A glutamate on a helix, the second of an adjacent pair, marked one side of the site on this target, a lipocalin-like domain-containing protein from Actinomycetota. The binder was a nanobody, and both chains are numbered sequentially here, without an antibody numbering scheme. All structures and binding effects were computed, and none was measured.

The target: MAIPPELLLGRWLHAHEEDTQDEMVFRPAAGKFPPARGRRGLDLKPDGSYAELRPGRDDRPEERAGRWTVEADDWLVVETESGASRRAMRIVAADGDAIVVRKPERE

The starting nanobody: QVQLQESGGGLVQPGGSLRLSCAASGDVSSIYKAGWYRQSPGKQRELVATINSDGLTIHVYSVKGRFTISRENAKNAWYLQMNSLKPEDTGVYYCHARTRSKEESWGQGTQVTVSS

Computed backbone of the complex, before any changes:
């Protein structure tokens, strides 16, 4: 079943407490999160631009710019602005309140 | 360790409803995330819905608006209300729990069959 892309838009933070062995869960950045030492995240914009959010020094998140798209109806593909890094994550669920992806395979 | 037991499966006509229940025993205070998965014939087990200890839910797109997960902490139980059932919902439904120590537990499964 094709996931409507509008369910992926916005700023999302990794809710690692909700991960399973095979799945990663992301929740809207505006929501409440348990205390953590910073969180990785994704900012998916309608024009196809993307920012990867990472914990930085002084508790400020660092952003790495890139592009995103959905391939084959259910693969979230992100790549850095330079094109040097490309990752594909299979979307398991997206319902407006969360994005769930299968944990990436490194190969 | 956590032990899980499903109930509430059965045979139902298209458009009908079922309510699945999962009862947890053992080290139930450690459960952080509870959920339901299903396995249709010839397919891999797939996520249906989850609810975490803060009450936040996730429903996969194919069941959104038809299925609702809920949790009753006092009884260490969670439920899947399934409405407007379709033949595509046929499968074995498994309850699932993940603890704060990242241990996962699965029930043995309950059959749901949606057929005219």
């Amino acid at each position: 079943m094709a996931i409507p892309p509008e369910l992926l838009l916005g700023r999302w933070l990794h809710a690692h407490e909700e991960d399973t062995q095979d799945e990663m869960v992301f929740r809207p950045a505006a929501g409440k999160f348990p205390p953590a030492r910073g969180r990785r995240g994704l900012d998916l914009k309608p024009d196809g631009s993307y920012a990867e959010l990472r914990p930085g020094r002084d508790d400020r998140p660092e952003e790495r710019a890139g592009r995103w798209t959905v391939e084959a109806d259910d693969w979230l593909v992100v790549e850095t602005e330079s094109g040097a890094s490309r990752r594909a994550m299979r979307i398991v669920a997206a319902d407006g309140d969360a994005i769930v992806v299968r944990k990436p395979e490194r190969e | 360790q956590v032990q899980l037991q499903e109930s509430g499966g059965g045979l139902v006509q298209p458009g009908g409803s079922l309510r699945l229940s999962c009862a947890a025993s053992g080290d139930v205070s450690s459960i952080y995330k509870a959920g339901w998965y299903r396995q249709s014939p010839g397919k891999q087990r797939e996520l249906v819905a989850t609810i975490n200890s803060d009450g936040l839910t996730i429903h996969v797109y194919s069941v959104k608006g038809r299925f609702t997960i809920s949790r009753e902490n006092a009884k260490n139980a969670w439920y899947l209300q399934m409405n407007s059932l379709k033949p595509e919902d046929t499968g074995v439904y498994y309850c699932h729990a993940r603890t704060r120590s990242k241990e996962e537990s699965w029930g043995q499964g309950t059959q749901v069959t949606v057929s005219s």

The nanobody's CDR1 met the target's Glu17 and Glu18, and CDR3 followed the loop from Asp19 to Gln21. CDR2 lay across strands bearing Arg27, Ala98 and Val100, while framework residues reached Glu23, Val92 and the target's N-terminus. Each design was compared with the best so far, called the reference.

The mutation K33L, in CDR1, gave a far poorer predicted binder. The binder's Lys33 had rested against the target's Glu18 and hydrogen-bonded to its backbone, whereas the leucine design could not be placed reliably. Leucine has no side-chain donor or charge, which probably suited this acidic patch badly.

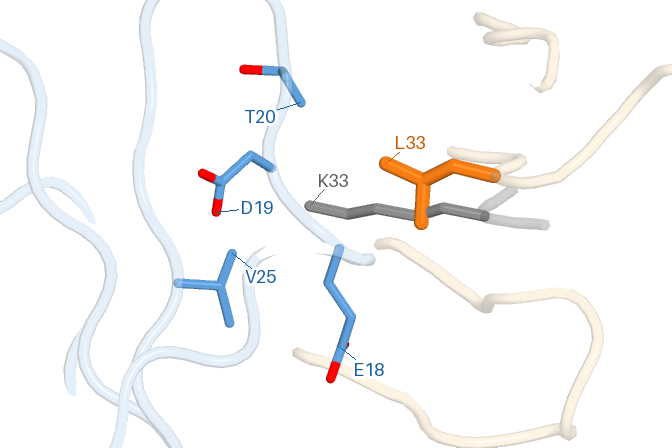
K33L is shown near Glu18, Asp19, Thr20 and Val25, with the old side chain gray, the new one orange and target residues blue. Each close-up shows one of several predicted models, with close polar atoms joined by dashes; the text counts only contacts that most of the models share.

With I58L, in CDR2, the design ranked far lower. The binder's Ile58 had nestled against the target's Arg27, Ala98 and Val100, and its replacement left the binding mode uncertain. The two side chains are isomers, so the result suggested that shape mattered here as well as hydrophobicity.

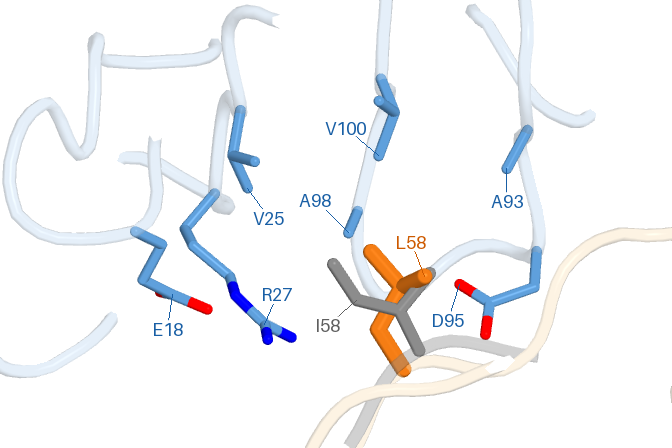
I58L is shown with target Arg27, Ala98 and Val100.

I58D was far inferior by the score, and no dependable complex emerged. Aspartate might have paired with the target's Arg27, but it would also have brought charge against Ala98 and Val100, where shedding water is probably costly.

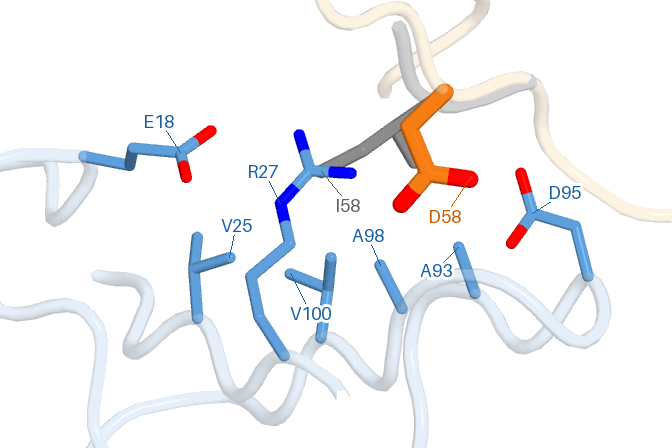
I58D is overlaid on the reference pose beside target Arg27, Asp95, Ala98 and Val100.

L56P, also in CDR2, ranked far below the reference. The binder's Leu56 had leaned on the target's Arg27, and with proline the docking was uncertain. Proline offers less reach and restricts the backbone, so it may have both lost that contact and distorted the loop.

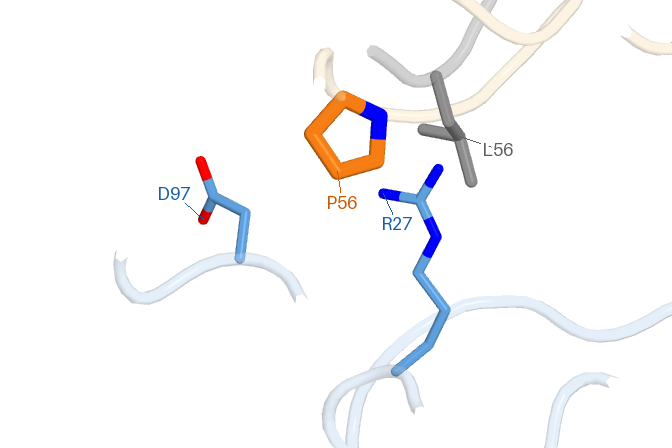
L56P is shown with target Arg27 and Asp97.

The L56M design was a poorer predicted binder. Methionine kept the position nonpolar, yet no convincing arrangement replaced the one with leucine against Arg27. A flexible, unbranched chain may have fitted that surface less snugly.

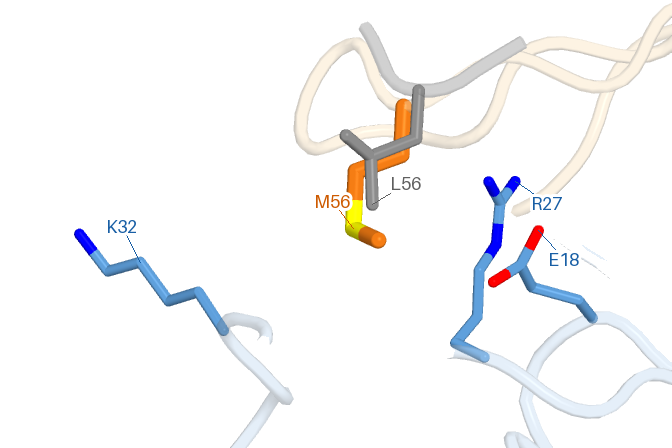
L56M is shown with target Glu18, Arg27 and Lys32.

T99I, in CDR3, ranked far lower. The binder's Thr99 had made no consistent contact with the target, yet the isoleucine design had no trustworthy placement. The contacts did not explain this, although a change in loop shape was possible.

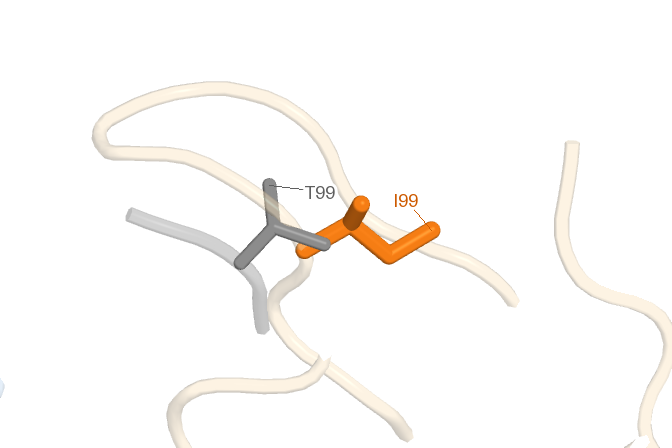
T99I is shown with no target residue close enough to draw.

L56E proved inferior by the score. Exchanging leucine for glutamate offered the target's Arg27 an opposite charge, but the model could not position the binder with confidence. Together with proline and methionine, this suggested that leucine's particular fit counted for more than a possible salt bridge.

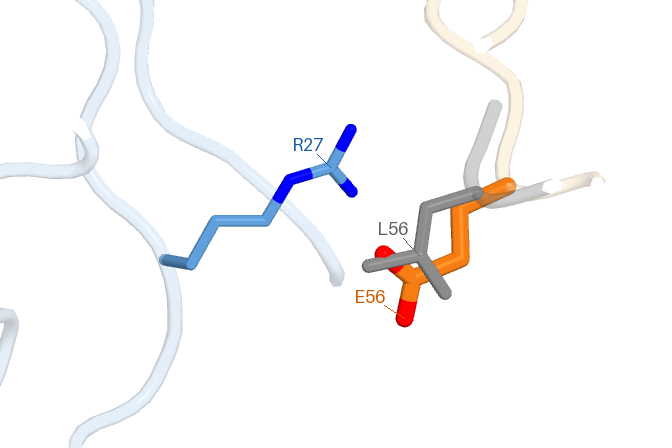
L56E is shown beside target Arg27.

In CDR1, Y32K produced a poorer predicted binder. The binder's Tyr32 had lain against the target's Glu17 and Glu18, and the lysine design lacked a well-defined pose. Positive charge apparently could not replace the broad surface of the ring, even beside acidic residues.

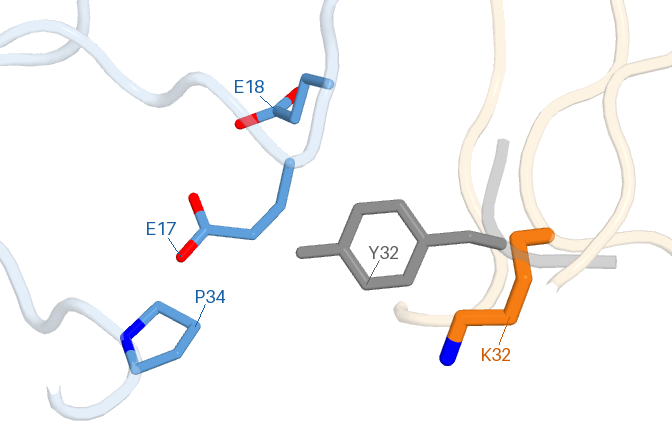
Y32K is shown with target Glu17, Glu18 and Pro34.

Y32L ranked lower than the reference, and its orientation on the target was doubtful. Leucine supplied nonpolar bulk without a flat ring or a hydroxyl, so one of those features of tyrosine probably helped it cover the glutamates.

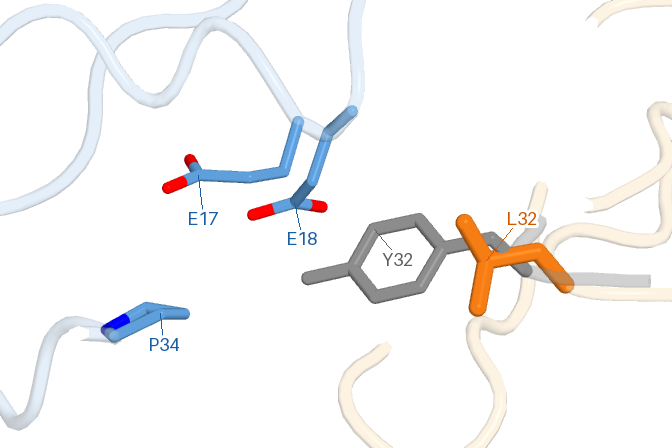
Y32L is shown with target Glu17, Glu18 and Pro34.

The CDR2 mutation S53V was superior by the score and became the reference. Neither serine nor valine touched the target consistently, and elsewhere the binder's Val60 lost contact with the target's Ala93. The contacts left the gain unexplained, though valine may have steadied the loop.

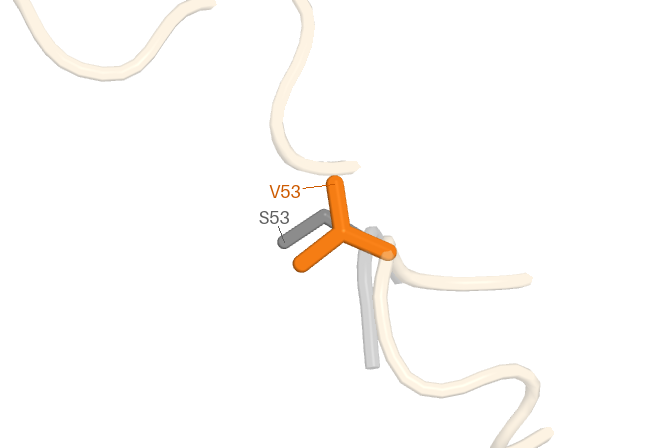
S53V is shown with no target residue near enough to include.

K33R, added to the Val53 design, gave a better predicted binder and was carried forward. Arginine kept lysine's hydrogen bond to the backbone of the target's Glu18, though it no longer lay against that residue. It also touched Thr20 and formed a salt bridge with Glu23. Its long chain and broad guanidinium group probably let it serve the helix and the strand at once.

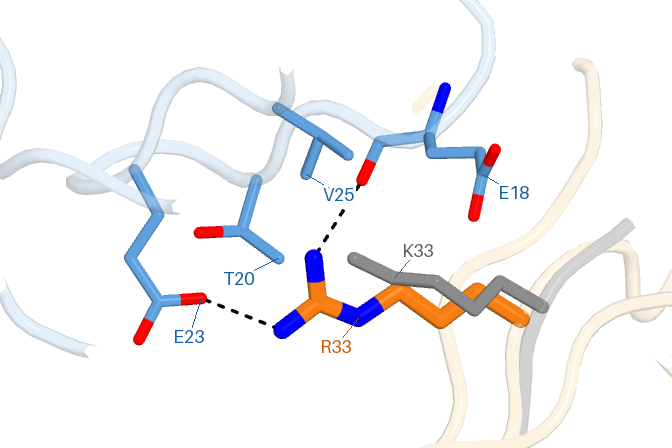
K33R is shown with target Glu18, Thr20, Glu23 and Val25.

N52Y, in CDR2, ranked far lower. In the reference, the binder's Asn52 sat against the target's Glu18 and hydrogen-bonded to it, while the tyrosine design could not be docked with any certainty. The ring was probably too large to put a donor where the small amide had been.

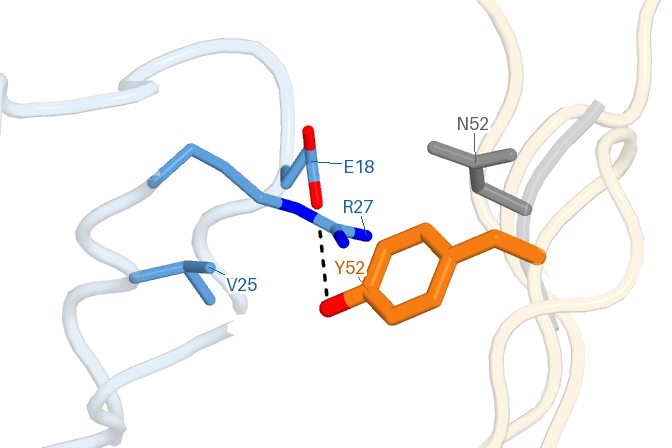
N52Y is shown with target Glu18, Val25 and Arg27.

The CDR3 mutation R98Y was far inferior by the score. The binder's Arg98 had hydrogen-bonded to the backbone of the target's Glu17 and Asp19, whereas tyrosine merely rested on Asp19 and Thr20. The binder's Lys64 gained contact with Asp95, but its Glu104 lost both the contact with Thr20 and the hydrogen bond to the backbone of Gln21. The ring may have displaced that part of CDR3.

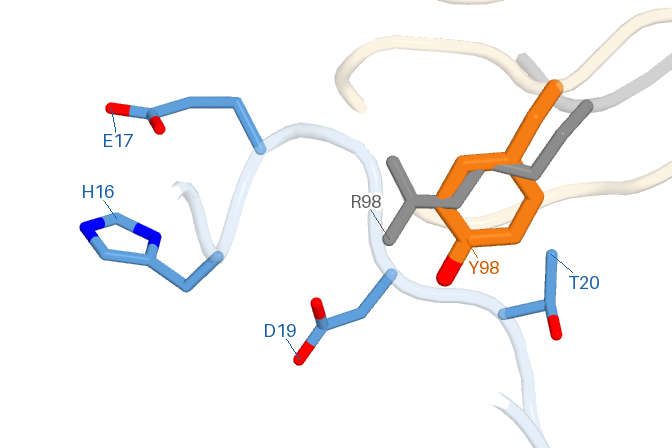
R98Y is shown with target His16, Glu17, Asp19 and Thr20.

I58F made a far poorer predicted binder. Isoleucine's seat on Arg27, Ala98 and Val100 gave way to an unresolved binding mode. With leucine, aspartate and phenylalanine all disfavored, this patch appeared to want a compact, beta-branched, nonpolar side chain.

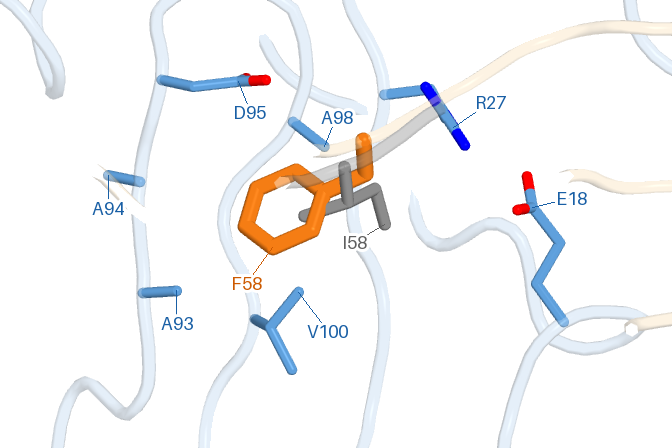
I58F is shown with target Arg27, Ala93, Asp95, Ala98 and Val100.

R98L ranked higher and joined Val53 and Arg33 in the reference. Leucine gave up arginine's hydrogen bonds and settled against the target's Glu18. The binder's Lys102 now bonded to the backbone of His16, Glu17 and Asp19, while Arg33 lost its contact with Thr20. Leucine probably made room for the lysine to take over arginine's role, and unlike tyrosine it left the contacts of Glu104 intact.

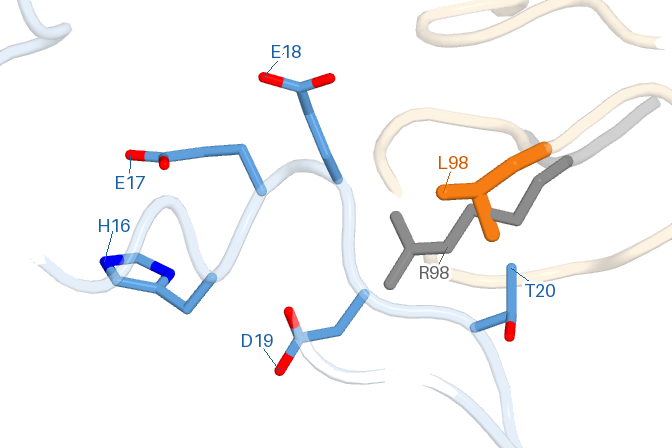
R98L is shown with target His16, Glu17, Glu18, Asp19 and Thr20.

With R33H, the design fell far lower in rank. The binder's Arg33 had linked the backbone of Glu18 to the side chain of Glu23, and histidine yielded no credible complex. Shorter and mostly neutral, it probably lacked the reach and charge that lysine and arginine shared and that leucine also lacked.

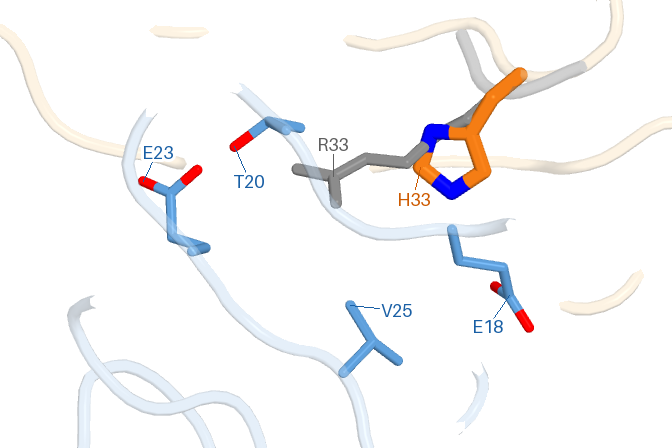
R33H is shown with target Glu18, Thr20, Glu23 and Val25.

The best design overall combined S53V, K33R and R98L. It was a far better predicted binder than the starting nanobody, and its interface was modelled with confidence.

Its sequence: QVQLQESGGGLVQPGGSLRLSCAASGDVSSIYRAGWYRQSPGKQRELVATINVDGLTIHVYSVKGRFTISRENAKNAWYLQMNSLKPEDTGVYYCHALTRSKEESWGQGTQVTVSS

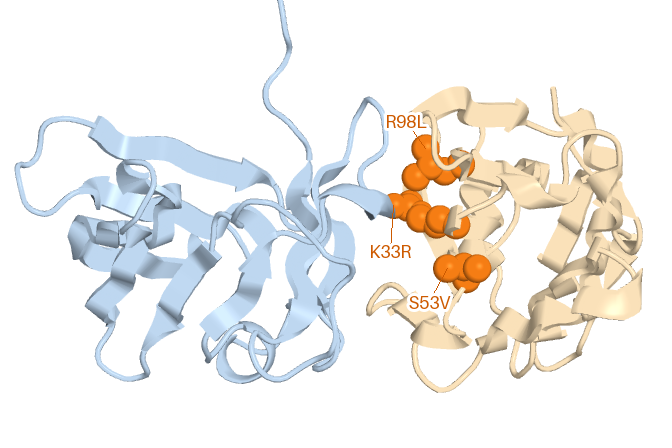
The final complex is shown with the target pale blue, the binder pale orange and the mutated side chains as orange spheres.

Around the target's Glu18, the predictions favored a mixture of close packing and hydrogen-bond donors: an aromatic Tyr32, a small polar Asn52, a nonpolar Leu98 and a long, positive Arg33 that also reached Glu23. Lys102 and Glu104 engaged the neighboring target backbone. On the strands, the preferred side chains were aliphatic and specific in shape, with Leu56 on Arg27 and Ile58 on Arg27, Ala98 and Val100. Away from direct contact, valine was favored over serine at 53 and threonine over isoleucine at 99.

The binder's remaining contacts were never tested by mutation: Tyr37 with Glu23, Leu47 with Val92, the backbone of His59 with Asp95, and Tyr61 with the nonpolar N-terminal residues. The predictions disfavored large rings at 52, 58 and 98, shorter neutral residues at 33, and every replacement tried at 32, 56 and 58, including those that offered an opposite charge to a nearby target residue.